Mutating a nanobody against a Spo0A homolog

A leucine on one helix of the target was the most distinctive residue of this site, with nanobody side chains gathered around it from the framework, CDR2 and CDR3. The target was a stage 0 sporulation protein A homolog from Oscillospiraceae, possibly a single domain of it. All structures and binding effects here were predicted by a model, and none is an experimental result.

Target: MEILLVDDERLARACTQSMLEEILSGVEVRFHHASTAAQALEWLEDRGAPDLAIVDYKMPKCSGLELVERAGPCCPGTVWVLLSGYDLADERSRIEAAGVRFTLSKPAGVEEFSTVVSHIWGNGGAMP

Starting nanobody: QVQLVETGGGLVQAGGSLRLSCAASGNISSIKVYGWFRQAPGKQRELVAAILDNGNIVYADSVKGRFTISRDNTKGSVYLQMNSLKPEDTAVYYCAALSDIYNYDEFDYWGRGTQVTVSS

A model of the two together, with the target as the first chain:
Amino acid sequence: MEILLVDDERLARACTQSMLEEILSGVEVRFHHASTAAQALEWLEDRGAPDLAIVDYKMPKCSGLELVERAGPCCPGTVWVLLSGYDLADERSRIEAAGVRFTLSKPAGVEEFSTVVSHIWGNGGAMP
Amino acid sequence: QVQLVETGGGLVQAGGSLRLSCAASGNISSIKVYGWFRQAPGKQRELVAAILDNGNIVYADSVKGRFTISRDNTKGSVYLQMNSLKPEDTAVYYCAALSDIYNYDEFDYWGRGTQVTVSS
């Protein structure tokens, strides 16, 4: 399983990875980190689509929503999750059109990420 | 109910080294993240390094390759080895601890700080 974490805050990505490692205990998982949308796009070009991408909305120069809009068409099997500390009601139409599967309010914890994981694998996956 | 005490600060010449220690006491088994923060006069407090209970380590770009965070779970001690010090590293350094990684934006426990001064 390939998971991409995109957030300009390193501690945020480390904490998200720690929570996902707990939830996905016993599953072989590879985590990939990007601090900017540009780094994420470069990784996607070199390595192909992840199974799951957790993307922070607020990032310098290129938002997480802009990242998903640009990358989504090339990653049809990727589950896109958008994290935000802001109310995204004004962006709802763009979020749906971009193919974002989940939006989570920051701070997001084990319960929120467990729900995301269960939807990915709940229809026939190994995870409960 | 966690107490943190920093030691090891002081005055050092540019290019020199210091090792900061943080002694943690109380209910330290609940701690998920230890962090070192610093605050220079007139600036916002910033993360320098953090170590998670799973062993993952985070550094600020400005200190990567020069500073090393470590911990001794037996003693409840957290360390910051600071090498190749620069005048811009001058700040009060704080040890901090977090019991719930969900709240990583707001550490629960803070030490009083130790002054590090790097002269040219």
């Amino acid at each position: 399983m390939e998971i991409l974490l995109v957030d300009d805050e390193r501690l945020a990505r480390a904490c998200t990875q720690s929570m996902l490692e707990e939830i996905l205990s016993g599953v072989e998982v590879r985590f990939h980190h990007a601090s900017t949308a540009a780094q994420a796009l470069e990784w996607l070009e070199d390595r192909g689509a992840p199974d799951l991408a957790i993307v922070d909305y607020k990032m310098p120069k290129c938002s997480g929503l802009e990242l998903v809009e640009r990358a989504g068409p090339c990653c049809p099997g990727t589950v896109w999750v958008l994290l935000s500390g802001y109310d995204l009601a004004d962006e709802r139409s763009r979020i749906e059109a971009a193919g974002v599967r989940f939006t989570l309010s920051k701070p997001a914890g084990v319960e929120e990420f467990s729900t995301v994981v269960s939807h990915i694998w709940g229809n026939g996956g190994a995870m409960p | 109910q966690v107490q943190l005490v920093e030691t090891g600060g002081g005055l050092v010449q540019a290019g020199g080294s210091l090792r900061l220690s943080c002694a943690a006491s109380g209910n330290i088994s609940s701690i998920k993240v230890y962090g070192w923060f610093r605050q220079a006069p007139g600036k916002q407090r910033e993360l320098v390094a953090a170590i998670l209970d799973n062993g993952n380590i985070v550094y600020a770009d400005s200190v990567k390759g020069r500073f090393t965070i470590s911990r001794d779970n037996t003693k409840g001690s957290v360390y910051l080895q600071m090498n190749s010090l620069k005048p811009e590293d001058t700040a009060v350094y704080y040890c901090a601890a977090l019991s719930d990684i969900y709240n990583y934006d707001e550490f629960d426990y803070w030490g009083r700080g130790t002054q590090v001064t790097v002269s040219s």

Numbering runs sequentially along each chain and follows no antibody scheme. At the start, the leucine, target Leu11, was surrounded by binder Leu47, Val58, Tyr104 and Phe107. Binder Asp61 formed a salt bridge with target Arg10, and binder Asn54 hydrogen-bonded to target Glu21. Each variant added one mutation to the current lead, initially this starting design.

V58S in CDR2 ranked far worse. Val58 had rested against target Arg10 and Leu11, and with serine the model could not settle on a binding pose. A small hydroxyl side chain was probably a poor substitute for valine's nonpolar cover over the leucine.

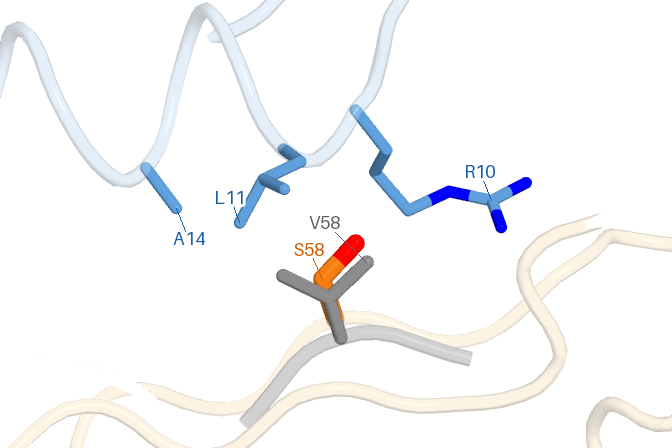
V58S beside target Arg10, Leu11 and Ala14, with the old side chain in gray, the new one in orange and target residues in blue. Dashes in these pictures mark polar contacts in a single prediction; a bond that most other predictions lack is treated as absent in the text.

I101Y in CDR3 improved the modelled interface and became the current lead. Isoleucine had contacted target Cys15 and Met19, and tyrosine kept both while reaching Ser18. Elsewhere, binder Lys32 gained a salt bridge to target Glu22, and binder Leu52 lost touch with Cys15. The ring plausibly covered more of the helix, though the new ion pair may have shared the credit.

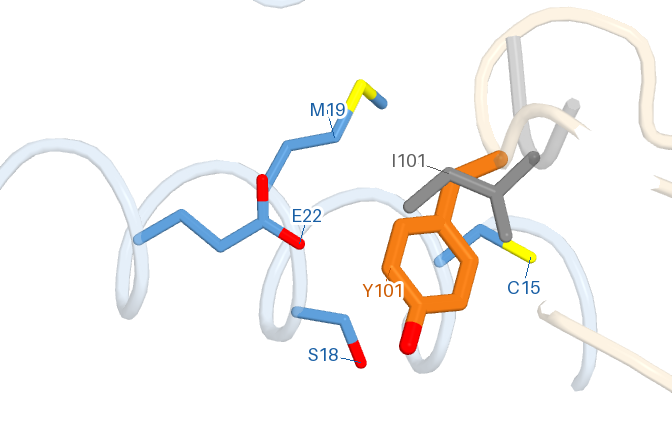
I101Y with target Cys15, Ser18, Met19 and Glu22.

With F107S, also in CDR3, predicted binding was much weaker. Phe107 had lain against target Leu11, and the serine variant had no reliable pose. Removing the ring likely opened the hydrophobic enclosure around that leucine.

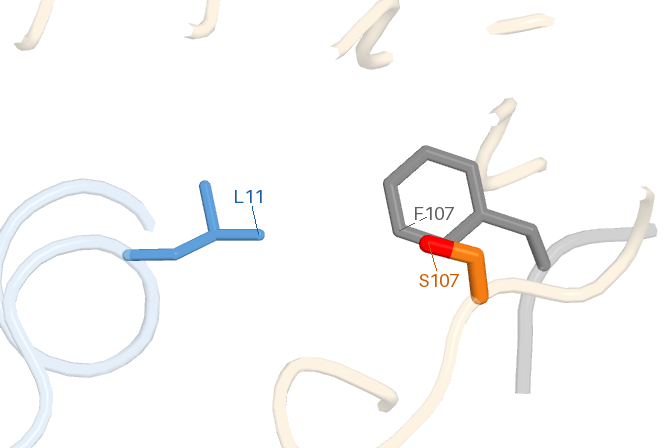
F107S next to target Leu11.

L52V in CDR2 was inferior by the score. Leu52 had sat against target Ala14, whereas valine only grazed Ala14 and Ser18. Valine is just as nonpolar in character but shorter, so the cost was probably one of reach.

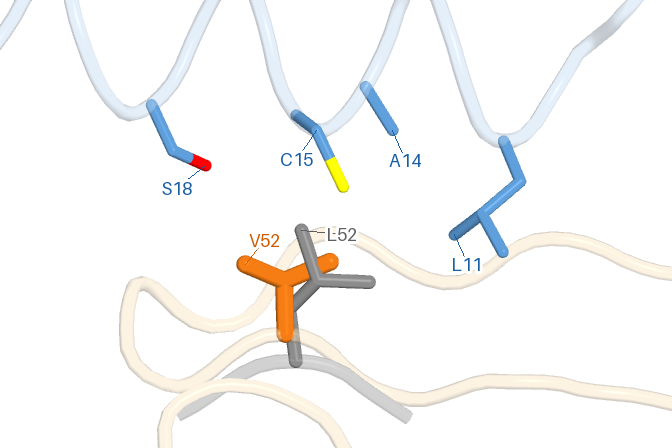
L52V with target Leu11, Ala14, Cys15 and Ser18.

The CDR1 mutation K32N ranked worse. The salt bridge to target Glu22 disappeared, and the short, neutral asparagine found no lasting contact in its place. This suggested that the ion pair had been contributing.

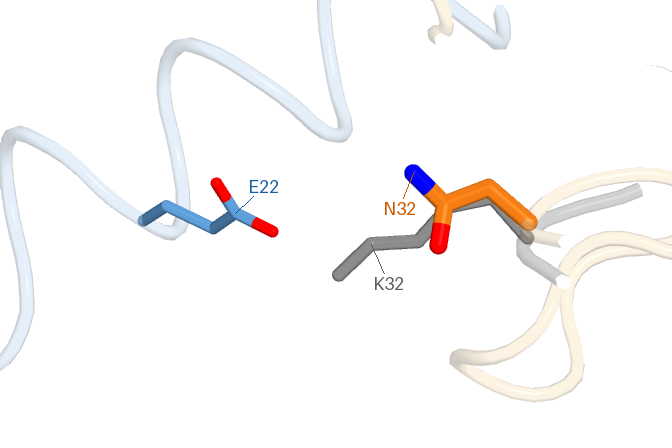
K32N and target Glu22.

E106N in CDR3 gave stronger predicted binding and was carried forward alongside I101Y. Neither side chain made a persistent contact with the target, and the only contact change was that binder Tyr102 left target Ala108. The contacts did not explain the gain. Less negative charge on a loop already close to target Glu9 was one possible reason.

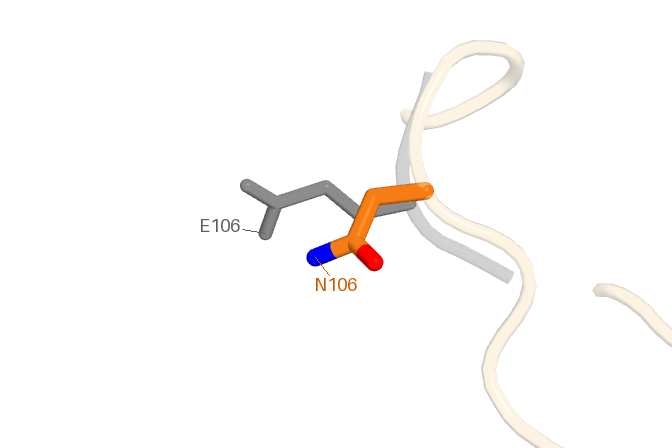
E106N, with no target residue near enough to be drawn.

Y104M in CDR3 made the modelled interface deteriorate sharply. Methionine touched target Leu11, Ala12 and Cys15, just as tyrosine had, so lost partners could not account for the drop. A broad, rigid ring may have filled this space in a way that a flexible chain could not.

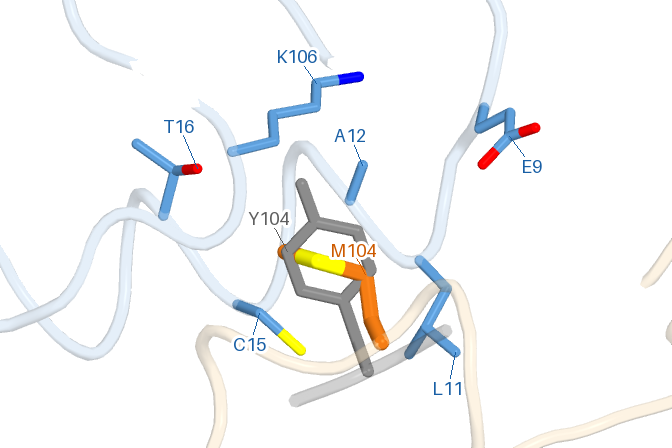
Y104M among target Glu9, Leu11, Ala12, Cys15, Thr16 and Lys106.

L52E was far inferior by the score. The leucine's contact with target Ala14 gave way to a complex the model could not place with confidence. A carboxylate is costly to strip of water, and an alanine methyl group would have offered nothing in return.

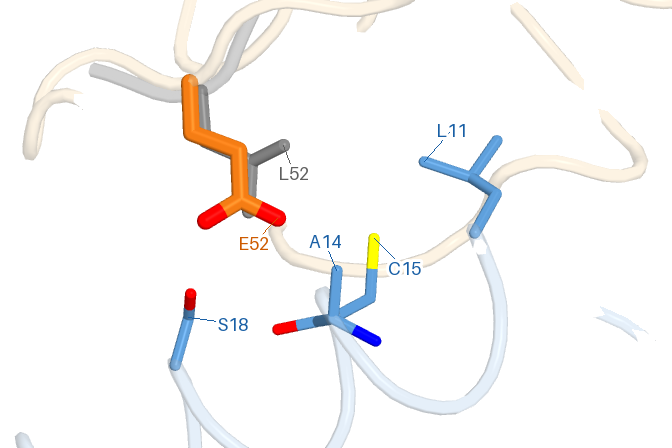
L52E laid onto the earlier design's pose, with target Leu11, Ala14, Cys15 and Ser18.

L52H likewise ranked far worse. No dependable pose emerged with a polar ring replacing the leucine beside target Ala14. Together with valine and glutamate, this pointed to a need for both nonpolar character and leucine's length.

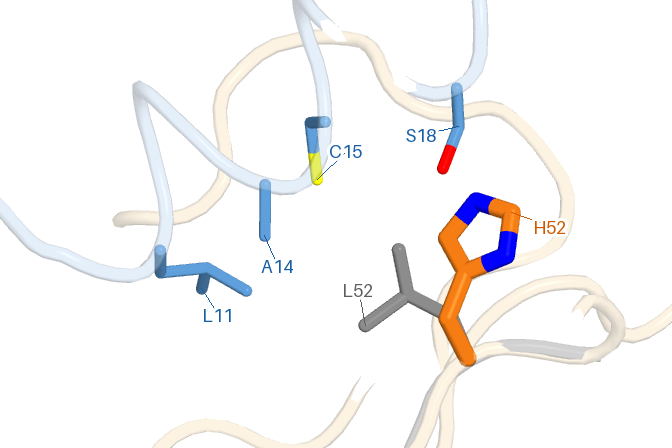
L52H superimposed on the earlier design's pose, with target Leu11, Ala14, Cys15 and Ser18.

Y59H in CDR2 left predicted binding essentially unchanged and was not kept. Both rings merely brushed target Arg10, consistent with a position at the edge of the interface.

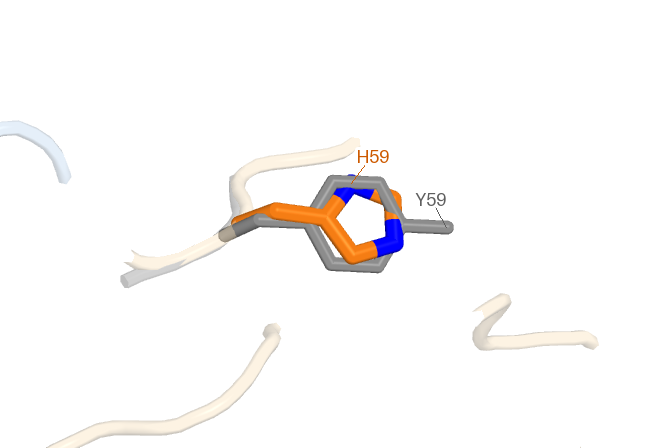
Y59H, with no target residue in drawing range.

Y102N in CDR3 ranked about level with the current lead, which stayed in place. Asparagine retained tyrosine's contacts with target Met19 and with Pro107 and Gly109 in the neighboring target loop. The aromatic ring seemed dispensable here.

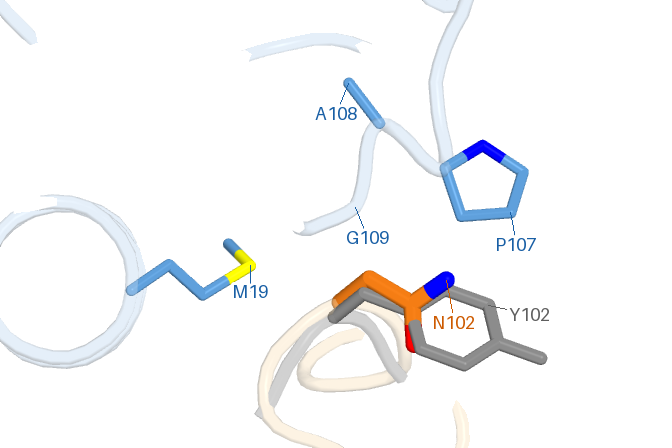
Y102N with target Met19, Pro107, Ala108 and Gly109.

Predicted binding became far weaker with Y101D. Tyrosine had covered target Cys15, Ser18 and Met19, but aspartate only skimmed Met19, Ala108 and Gly109. The loop's contacts also rearranged: binder Tyr102 traded target Pro107 and Gly109 for Cys15, and binder Asn103 met Pro107. A short, charged side chain apparently could not hold this largely nonpolar patch.

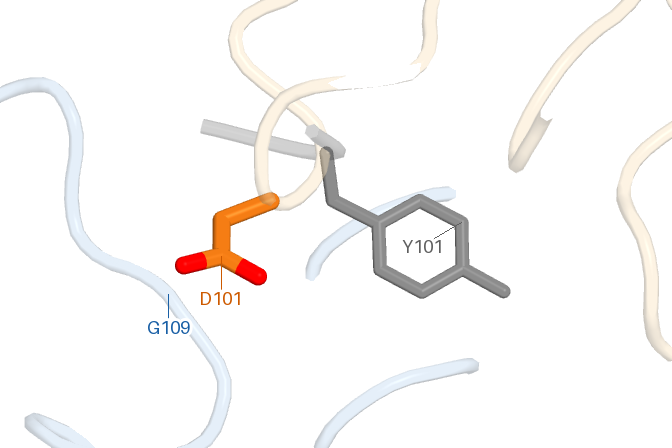
Y101D near target Gly109, with the old binder laid onto the new pose.

Y101W ranked worse. Tryptophan kept the contacts with target Cys15, Ser18 and Met19 and added Glu22, to which it hydrogen-bonded. Meanwhile, binder Tyr102 lost target Met19 and regained Ala108. The larger ring may have crowded its neighbor, and extra contacts did not guarantee a better prediction.

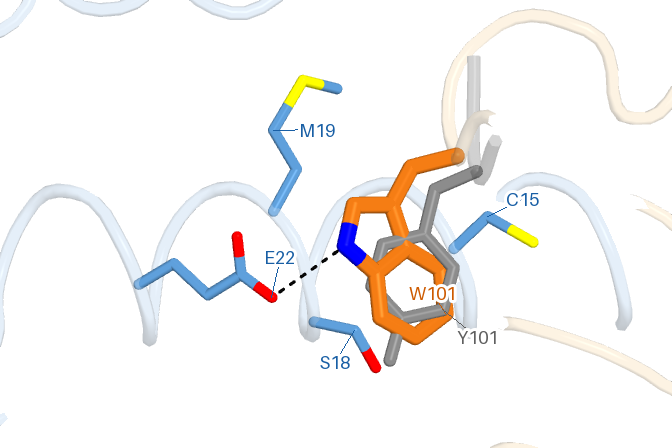
Y101W with target Cys15, Ser18, Met19 and Glu22.

The modelled interface deteriorated greatly with Y104R. Arginine preserved the contacts with target Leu11, Ala12 and Cys15 but brought a positive charge close to target Lys106, and binder Tyr102 picked up target Ala108. Repulsion may have hurt, but neutral methionine had also fared badly, so the missing ring was the likelier common cause.

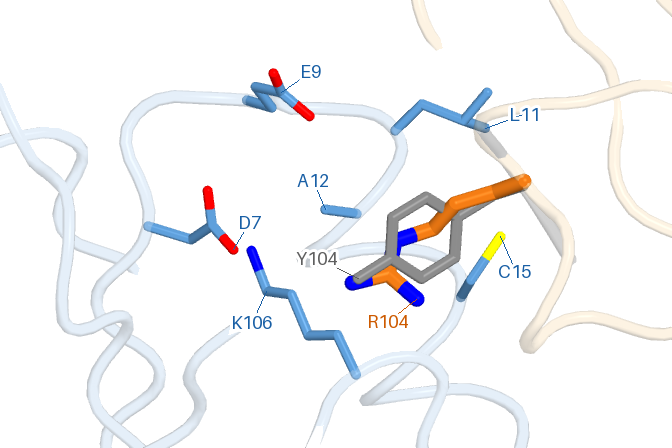
Y104R among target Asp7, Glu9, Leu11, Ala12, Cys15 and Lys106.

A50L in CDR2 was much inferior by the score. Ala50 had made only glancing contact with target Leu11, and the leucine variant yielded no trustworthy pose. The space around Leu11 was probably already too full for a larger side chain.

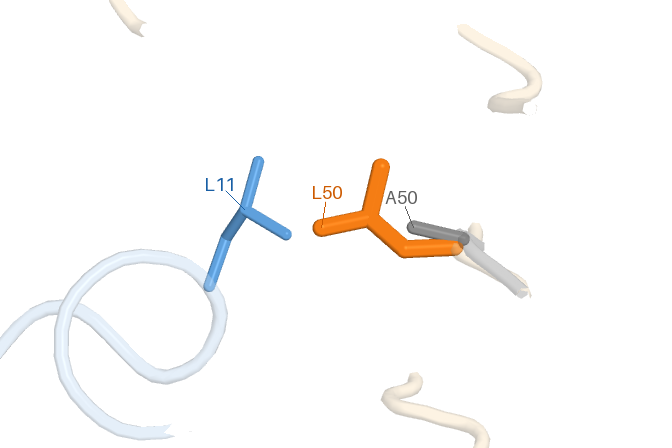
A50L placed on the earlier design's pose, beside target Leu11.

Y102A ranked better and became the current lead. Tyrosine had pressed against target Met19, Pro107 and Gly109, while alanine touched these and Ala108 only lightly. As with asparagine, the ring proved unnecessary. A still smaller side chain may have let CDR3 settle more comfortably, though the contacts did not establish that.

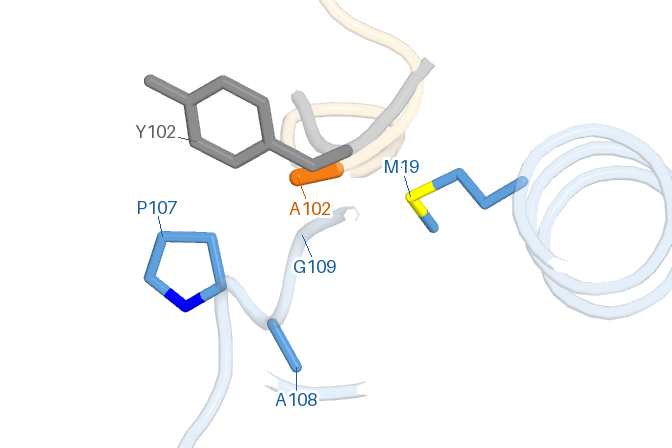
Y102A with target Met19, Pro107, Ala108 and Gly109.

The best design overall thus carried I101Y, Y102A and E106N. It ranked far better than the start, with a confidently predicted interface in which binder Asn54 now hydrogen-bonded to target Ser18.

Final nanobody: QVQLVETGGGLVQAGGSLRLSCAASGNISSIKVYGWFRQAPGKQRELVAAILDNGNIVYADSVKGRFTISRDNTKGSVYLQMNSLKPEDTAVYYCAALSDYANYDNFDYWGRGTQVTVSS

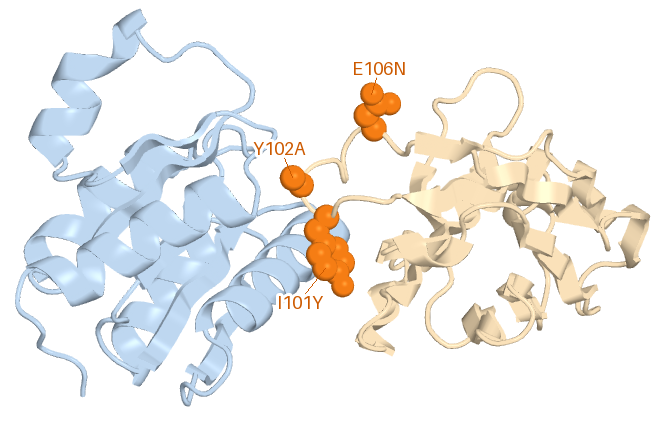
The whole final complex, with the target in pale blue, the binder in pale orange and the side chains changed from the start as orange spheres.

The predictions favored a snug nonpolar enclosure around target Leu11, built from binder Val58, Phe107 and Tyr104, with Ala50 left small. Further along the helix, they favored binder Leu52 against target Ala14, Tyr101 over target Cys15, Ser18 and Met19, and Lys32 paired with target Glu22. Alanine was preferred at binder position 102 and asparagine at 106, while 59 tolerated histidine. Binder Leu47 on target Leu11 and the Asp61 salt bridge to target Arg10 persisted but were never tested. Neither were the like-charge pairings of binder Asp105 with target Glu9 and binder Lys64 with target Arg10.

The changes to avoid, by these predictions, were polar or charged replacements at binder positions 52, 58 and 107, a shorter side chain at 52, aspartate at 101, loss of the ring at 104 or the charge at 32, and extra bulk at 50 or beyond tyrosine at 101.